Designing an Antibody Fv Against an XRE-Family Transcriptional Regulator

The target is a transcriptional regulator of the XRE family from Parafrankia sp. EUN1f; the sequence shown may be one domain of it.

Target sequence: MMAVMASTTVRVDGTEIRRRRIWLRYPQREMAAKIGMDQGYLSRLECGRRDRVSVQMLARIEAHLGRLDEPASTPRPSIPVESS

Starting design, an antibody Fv whose VH and VL are each numbered sequentially along the chain shown: VH: QVQLPESGPRLVKPSETLSLTCSVSGESITGSYTSWTWIRQHPGKGLEWIGNILYGVGALYSPSLKTRLTISIDTSKNQFYLRLNSATAADTAVYYCARLKIKITSSGDGIFALEVWGQGTTVTVSS VL: DIVMTQSPLSLPVTPGEPASISCRSSQSLLSSNGNTYLDWYLQKPGQSPQLLIYLVSNRFSGVPDRFSGSGSGTYFTLKISRVEAEDVGVYYCMQTLQIPWTFGQGTKVEIK

This is the structural model for those sequences.
Amino acid sequence: MMAVMASTTVRVDGTEIRRRRIWLRYPQREMAAKIGMDQGYLSRLECGRRDRVSVQMLARIEAHLGRLDEPASTPRPSIPVESS
Amino acid sequence: QVQLPESGPRLVKPSETLSLTCSVSGESITGSYTSWTWIRQHPGKGLEWIGNILYGVGALYSPSLKTRLTISIDTSKNQFYLRLNSATAADTAVYYCARLKIKITSSGDGIFALEVWGQGTTVTVSS
Amino acid sequence: DIVMTQSPLSLPVTPGEPASISCRSSQSLLSSNGNTYLDWYLQKPGQSPQLLIYLVSNRFSGVPDRFSGSGSGTYFTLKISRVEAEDVGVYYCMQTLQIPWTFGQGTKVEIK
Repeated sequence: MMAVMASTTVRVDGTEIRRRRIWLRYPQREMAAKIGMDQGYLSRLECGRRDRVSVQMLARIEAHLGRLDEPASTPRPSIPVESS
Repeated sequence: QVQLPESGPRLVKPSETLSLTCSVSGESITGSYTSWTWIRQHPGKGLEWIGNILYGVGALYSPSLKTRLTISIDTSKNQFYLRLNSATAADTAVYYCARLKIKITSSGDGIFALEVWGQGTTVTVSS
Repeated sequence: DIVMTQSPLSLPVTPGEPASISCRSSQSLLSSNGNTYLDWYLQKPGQSPQLLIYLVSNRFSGVPDRFSGSGSGTYFTLKISRVEAEDVGVYYCMQTLQIPWTFGQGTKVEIK
């Protein structure tokens, strides 16, 4: 029998999600809708009350906000930002 | 208090790179909700936003300048920079750096205000 | 681009009298979050610009209460209830709703 596979989740820095979303002028309600996340959950992520998302959800977040820093190392972050 | 002196060459030849430095004192350039901005004012004209950078996130550029424009940070010197390639006479202006404060609303959205400005530095692009 | 148009472009004033400056945007500055992203700056002679008012009507710290802002949508007004000699300079409205961020042309306020 296949082992029960737990959803793979990753820890994310919600403060960085908030900073980038605000920087890109992305209204919280609109971003939540576009990535398919409950806005209340996005709000709790951004304020630090939650800190995990599925790997699939991380990919959607990064499609809108650019690549987030990985937990193992924190070099000087650099994320491409669209002009306009 | 926070001070933002601009420095760099006052005369730039056409086709060369316009490079300016803003030295930030009184505050760390790495603040979570404080971004660093370049604004210019052409002789006899109003103000033009060039772009701004938020440490750890990236930069936003005016679309009319973006192909020639780089804004960057050096945290060890607490400075940020403007680099504008392929200068022309149209780039002659007074250049200001400014501190953009980002305030969080109750809806989780940001308000951007240019609360502190440098004294400005005049750059002339001429042969 | 959002075009910001100020009126008048030149405003001679008598000290002690009120003054009013208007700013029109080519599209609404109201965000879906309920905020209206319109700011006012003053550039005194020989100085850098300084923030006066943010989000239409909020006075920045240290700005005298003779300055007030109002408006909505695409039309905004800055009022000075009693002009003082130190209020001379060029006033700019600015929108920060969308990139590129844009300023009005400026209104030069000077003593008659």

Every structure and every binding outcome discussed here is a computer model's estimate, not a laboratory measurement.

1. If you tried Leu60Phe/Tyr61Thr in VH, what outcome for binding would you anticipate? A decline, by prediction, so the starting design remains the best design so far. Both residues sit in CDR-H2. Leu60 rests against the target's Trp23, while Tyr61 has no steady contact with the target. With the mutations in place, the model cannot settle where either new side chain goes. Phenylalanine is bulkier than leucine and may not fit as well beside Trp23, but the two mutations came together and cannot be judged apart.

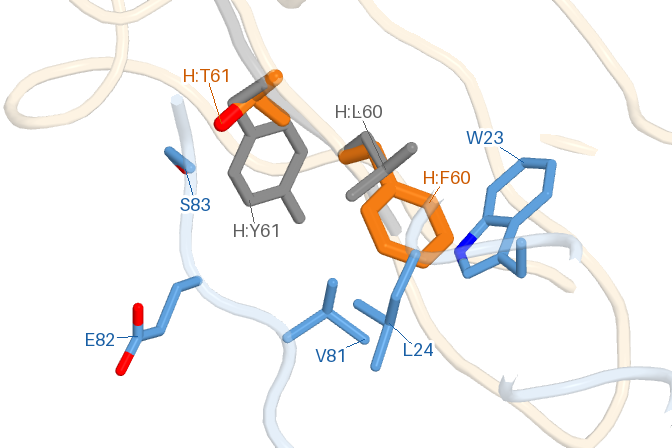
VH Leu60Phe/Tyr61Thr laid onto the earlier design's pose, with the old side chains gray, the new ones orange, and target residues including Trp23 and Leu24 blue. Here and below, any dashes link polar atoms that lie close in one sampled model; only those that persist from model to model count as bonds in the text.

2. Relative to the best design so far, would Tyr61Phe/Gly108Leu in VH be expected to raise or lower binding to the target? Lower it, most likely, and the variant is set aside. Tyr61, in CDR-H2, still has no steady partner on the target. Gly108, in CDR-H3, uses its backbone to hydrogen-bond with the target's Arg21. Neither replacement is placed reliably. Leucine puts a side chain where glycine has none, and that added bulk may disturb the contact with Arg21, though the paired mutation leaves this unproven.

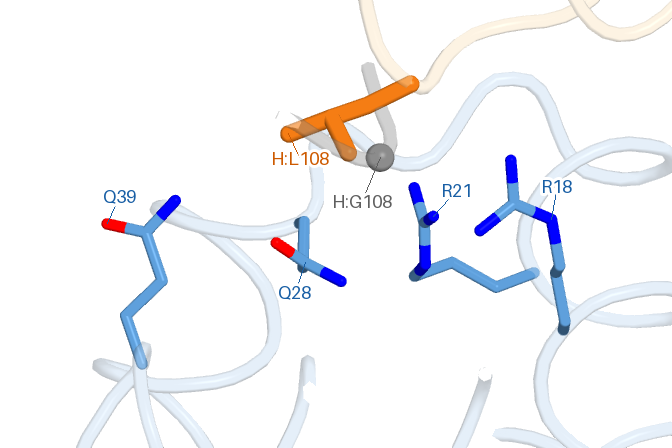
VH Gly108Leu, drawn with target residues Arg18, Arg21, Gln28 and Gln39.

3. Suppose someone swapped in Ile104Leu, in CDR-H3 of VH. Would that be an upgrade for binding? No, a downgrade is predicted, and the best design so far keeps its isoleucine. Ile104 packs against the target's Ile22, one greasy side chain on another. Leucine is just as greasy and about the same size, yet the model finds no trustworthy position for it. Since the two differ mainly in where they branch, shape may be what counts here.

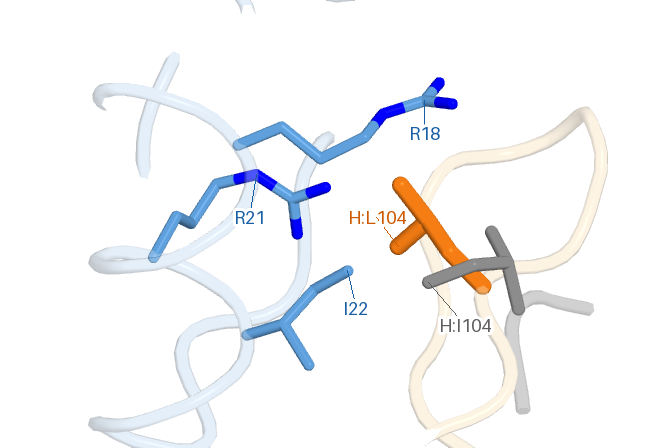
VH Ile104Leu laid onto the earlier design's pose, with target residues Arg18, Arg21 and Ile22.

4. Is this binder a worse binder after Tyr33Phe in VH than the best design so far is? No, it is predicted to bind better, and Phe33 is carried forward. In CDR-H1, Tyr33 packs on the target's Arg19. Phe33 packs there too, and also reaches Thr15 and Arg18. The change removes only a hydroxyl, so a plausible reading is that a plain, less polar ring suits this surface better. The gain comes despite a loss elsewhere, since Ile104 no longer packs on Ile22.

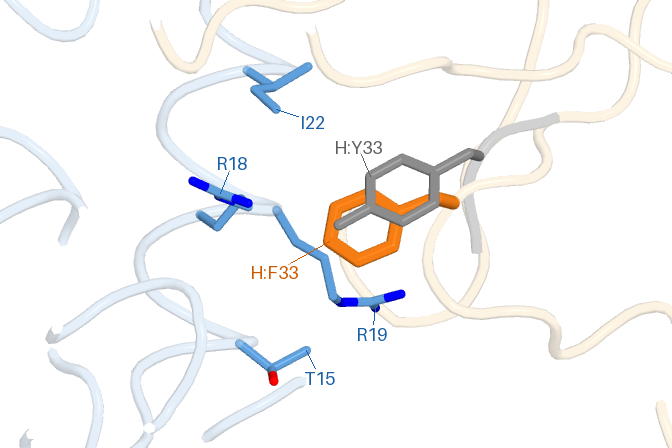
VH Tyr33Phe, with target residues Thr15, Arg18, Arg19 and Ile22.

5. Would the Ser32Arg/Ala59Thr variant, with both mutations in VH, bind the target better or worse than the best design so far? Better, according to the model, and both mutations are kept. In CDR-H1, Ser32 offers a backbone hydrogen bond to the target's Arg19. Arg32 instead forms salt bridges with Asp13 and Glu16 and packs on Thr15 and Arg19. Opposite charges probably help, even with Arg19's like charge nearby. Position 59, in CDR-H2, makes only glancing contact before and after. The whole pose shifts, however, and Ile104 and Phe112 gain contacts with Ile22 and Trp23, so the credit cannot be assigned to one mutation.

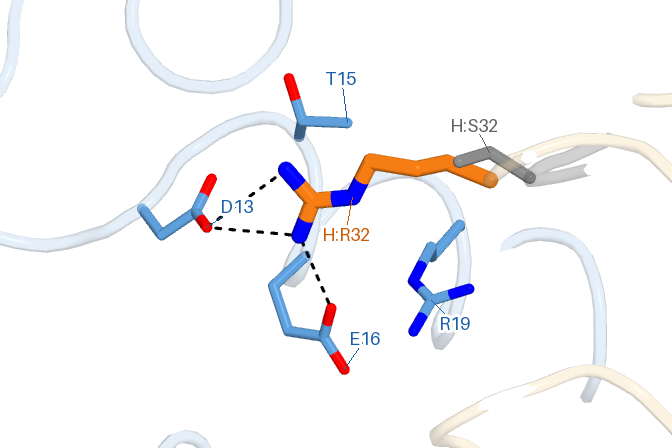
VH Ser32Arg, with target residues Asp13, Thr15, Glu16 and Arg19.

6. If you tried Gly58Leu in VH, what outcome for binding would you anticipate? A large decline, as modelled, so the glycine stays. Gly58 lies in CDR-H2, where it only brushes the target's Trp23 and Ser73. Leu58 has no dependable position in the model. Glycine has no side chain and leucine has a sizeable one, so the likeliest explanation is that there is little room here.

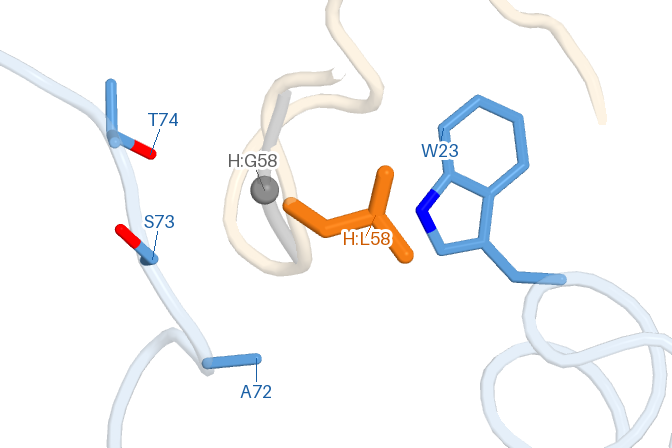
VH Gly58Leu laid onto the earlier design's pose, with target residues Trp23, Ala72, Ser73 and Thr74.

7. Relative to the best design so far, would Tyr55Gly/Gly56Ile in VH be expected to raise or lower binding to the target? Lower it, most likely, and by a wide margin; neither mutation is kept. These neighbors sit in CDR-H2. Tyr55 makes a backbone hydrogen bond to the target's Arg19, and Gly56 lightly touches several residues, among them Glu16, Arg19 and Pro71. The model is unsure of both replacements. One swap strips away a large aromatic side chain and the other adds a bulky greasy one, and this variant cannot say which does the harm.

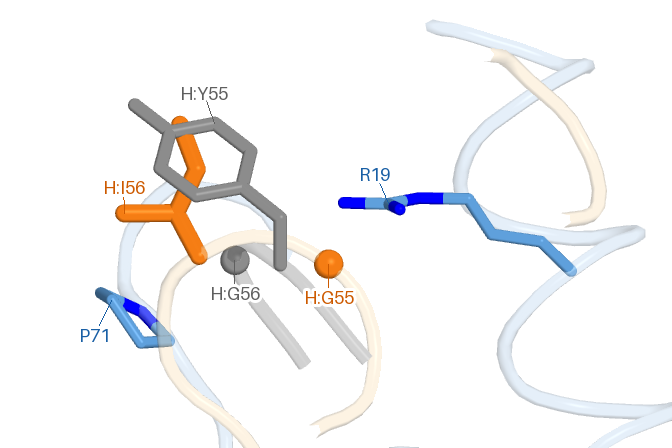
VH Tyr55Gly/Gly56Ile laid onto the earlier design's pose, with target residues Arg19 and Pro71.

8. Suppose someone swapped in Phe33Tyr, putting the original tyrosine back into CDR-H1 of VH. Would that be an upgrade for binding? No, the prediction is a downgrade, and Phe33 stays. Tyr33 packs only on the target's Arg19, giving up Thr15 and Arg18. The pose shifts as well: Arg32 loses its salt bridge with Asp13 and its packing on Thr15, though it gains a hydrogen bond to Thr15, and Asn52 now packs on Trp23. The added hydroxyl again seems a poor match for this patch.

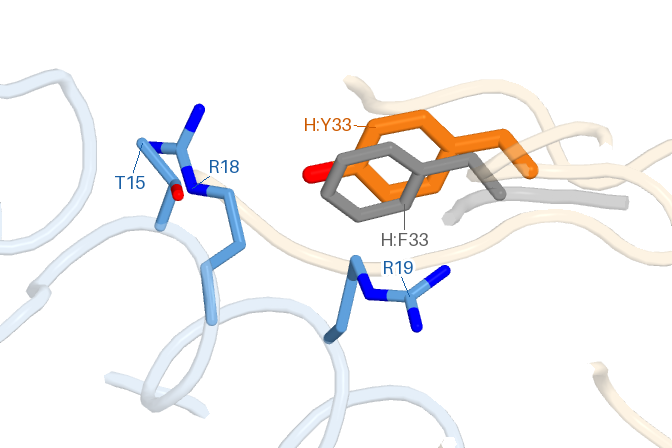
VH Phe33Tyr, with target residues Thr15, Arg18 and Arg19.

9. Is this binder a worse binder after Arg32Lys/Ser35Asp in VH than the best design so far is? Yes, it is predicted to bind far worse, and both CDR-H1 residues stay as they were. Arg32 holds salt bridges to the target's Asp13 and Glu16; Lys32 keeps the positive charge but loses both, holding on only to Arg19. Ser35 packs on Trp23, whereas Asp35 merely grazes it and Arg25. A charged group beside the aromatic Trp23 may be unwelcome, but the two effects cannot be separated. New contacts from Ile102 in VH and Trp101 in VL do not make up the difference.

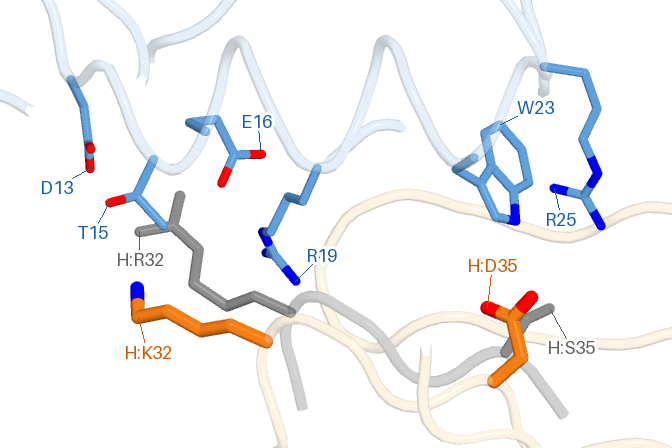
VH Arg32Lys/Ser35Asp, with target residues including Asp13, Glu16, Arg19 and Trp23.

10. Would the Leu60Gln variant, changed in CDR-H2 of VH, bind the target better or worse than the best design so far? Much better, the model predicts, and Gln60 is carried forward. Leu60 packs on the target's Trp23. Gln60 still packs there, and its side chain adds a hydrogen bond to Trp23's backbone. A polar side chain that can do both jobs is a reasonable explanation for the gain. The pose shifts too, and Phe112 gives up its packing on Trp23.

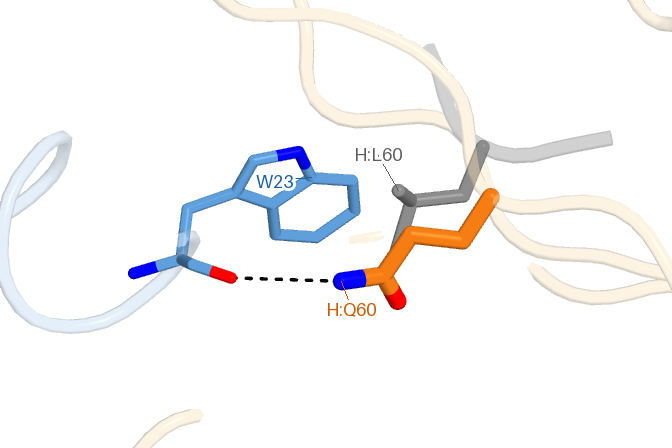
VH Leu60Gln beside the target's Trp23.

11. If you tried Thr59Ser/Gly110Asn in VH, what outcome for binding would you anticipate? A steep decline, by prediction, so neither mutation is adopted. Thr59, in CDR-H2, has slight contact with the target's Trp23, and Gly110, in CDR-H3, has slight contact with Ile22. Neither new residue can be placed with confidence. Threonine to serine is a small trim, while glycine to asparagine adds a whole side chain, so crowding at 110 is the likelier trouble, though this pair alone cannot settle it.

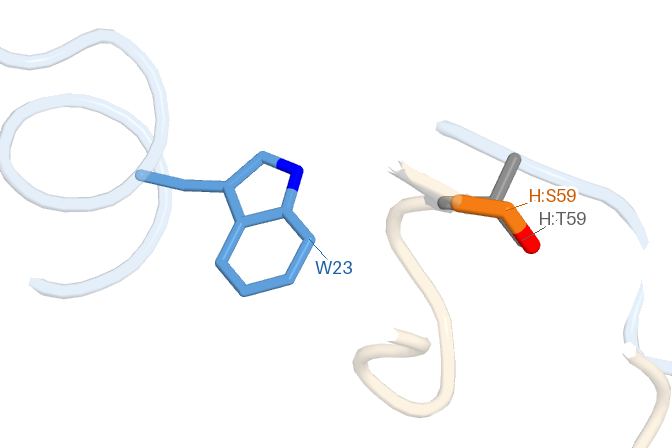
VH Thr59Ser laid onto the earlier design's pose, with the target's Trp23.

12. Relative to the best design so far, would Ser35Ile in VH together with Leu97Gln in VL be expected to raise or lower binding to the target? Raise it, most likely, and both mutations are kept. In CDR-H1, Ser35 and Ile35 both pack on the target's Trp23, but isoleucine is larger and greasier, which plausibly suits an aromatic neighbor. In CDR-L3, position 97 scarcely meets Arg25 with either residue. Arg32 also gains packing on Arg19, and Ile102 on Ile22. Isoleucine looks the likelier contributor, but the pair was never split.

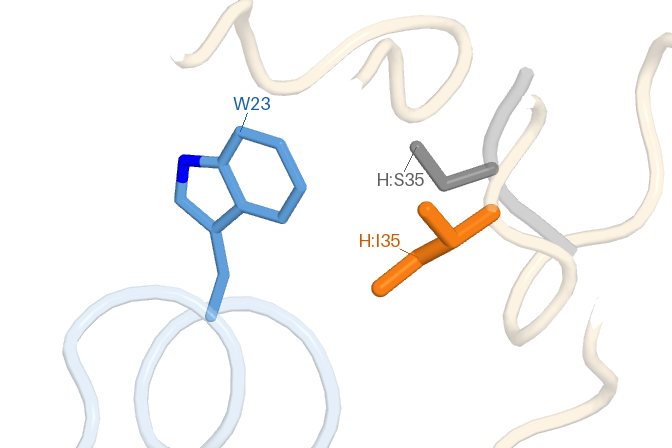
VH Ser35Ile beside the target's Trp23.

13. Suppose someone swapped in Gly58Phe in VH and Thr96Asp in VL. Would that be an upgrade for binding? No, a severe downgrade is predicted, and both are dropped. The contacts do not explain it well. Phe58, in CDR-H2, gains packing on the target's Trp23, where Gly58 had only a light touch. In CDR-L3, Asp96 keeps the backbone hydrogen bond that Thr96 makes to Arg25. The one listed loss is Arg32's packing on Arg19. Bulk at position 58 is a suspect, since leucine also fared badly there.

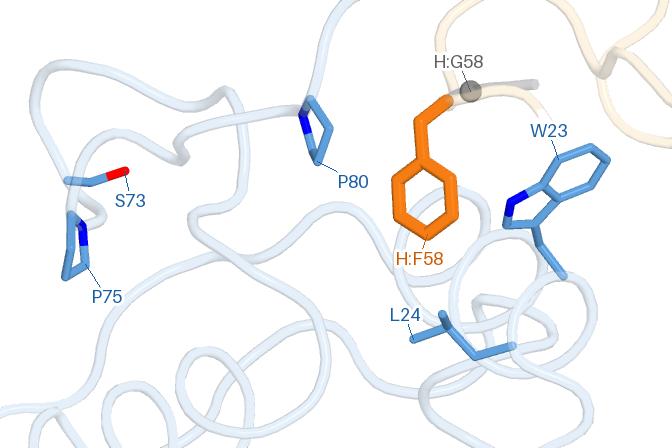
VH Gly58Phe, with target residues including Trp23, Ser73 and Pro75.

14. Is this binder a worse binder after Gly110Arg in VH than the best design so far is? Yes, the model expects it to bind far worse, and Gly110 remains. In CDR-H3, this glycine just touches the target's Ile22. The model has no firm position for Arg110. Here the mutation stands alone, so the decline belongs to it. As with asparagine, a much larger side chain replaces glycine, and lack of space is the simplest inference.

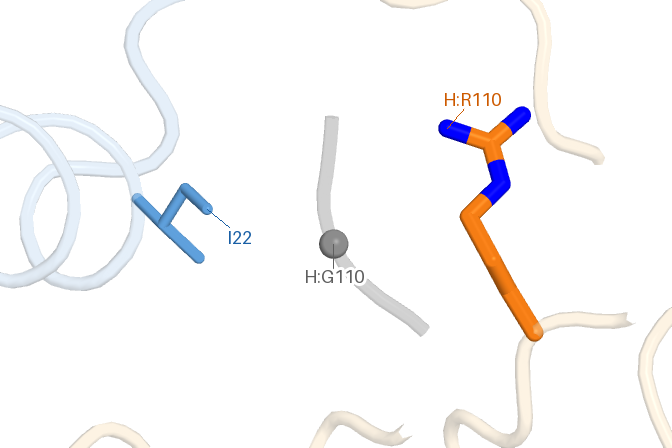
VH Gly110Arg laid onto the earlier design's pose, with the target's Ile22.

15. Would the Gly56Leu variant, changed in CDR-H2 of VH, bind the target better or worse than the best design so far? Neither; the prediction is about the same, and the best design so far keeps Gly56. The glycine shares a backbone-to-backbone hydrogen bond with the target's Ala72. Leu56 loses it and only skims Arg19, Pro71 and Ala72. Perhaps leucine's greasy surface offsets the lost bond, but the contacts do not show this clearly.

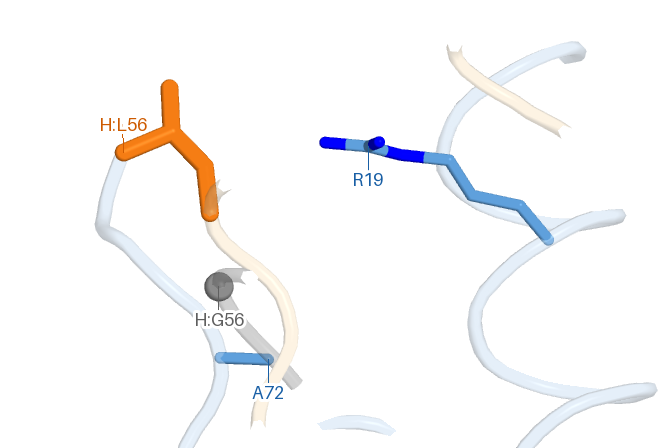
VH Gly56Leu, with target residues Arg19 and Ala72.

The best design overall is therefore the one that took up Ser35Ile and Leu97Gln. Relative to the start it carries Ser32Arg, Tyr33Phe, Ser35Ile, Ala59Thr and Leu60Gln in VH, and Leu97Gln in VL, and it is predicted to bind far better.

Final design: VH: QVQLPESGPRLVKPSETLSLTCSVSGESITGRFTIWTWIRQHPGKGLEWIGNILYGVGTQYSPSLKTRLTISIDTSKNQFYLRLNSATAADTAVYYCARLKIKITSSGDGIFALEVWGQGTTVTVSS VL: DIVMTQSPLSLPVTPGEPASISCRSSQSLLSSNGNTYLDWYLQKPGQSPQLLIYLVSNRFSGVPDRFSGSGSGTYFTLKISRVEAEDVGVYYCMQTQQIPWTFGQGTKVEIK

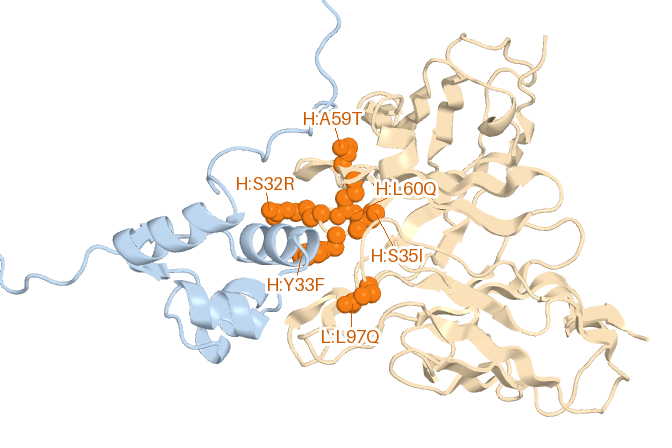
The whole final complex, with the target pale blue, the binder pale orange, and the side chains that differ from the start shown as orange spheres.

So what does this target want from a binder? The predictions favor a VH-led interface centered on the target's Trp23. Leu54, Val57, Asn52 and Ile35 pack around it, and Gln60 joins them. Position 60 has the clearest lesson: glutamine, tested alone, beats leucine by a wide margin, although its hydrogen bond to Trp23's backbone is not among the final design's contacts. At position 35 a greasy side chain looks better than a charged one, but both were tested alongside other mutations.

Next to Trp23, position 33 favors phenylalanine over tyrosine, a preference seen in both directions. Position 32 seems to want arginine, facing Asp13 and Glu16, with the caution that its mutations never came alone. In CDR-H3, position 104 prefers isoleucine to leucine, and Asp109 suits the target's arginine-rich surface through its salt bridge with Arg21, though no variant tested it. VL plays a smaller part, with Ser32 bonding to Glu30 and the backbone of Thr96 to Arg25.

What should be avoided? Chiefly, bulk at Gly58 and Gly110, where every larger residue tried brought a large predicted decline. Gly108 may be similar, but its only test was a paired one. Not every glycine is so strict, since Gly56 accepts leucine at no predicted cost. A residue that barely touches the target can still matter a great deal, and a new contact, like that of Phe58 with Trp23, does not guarantee a better binder.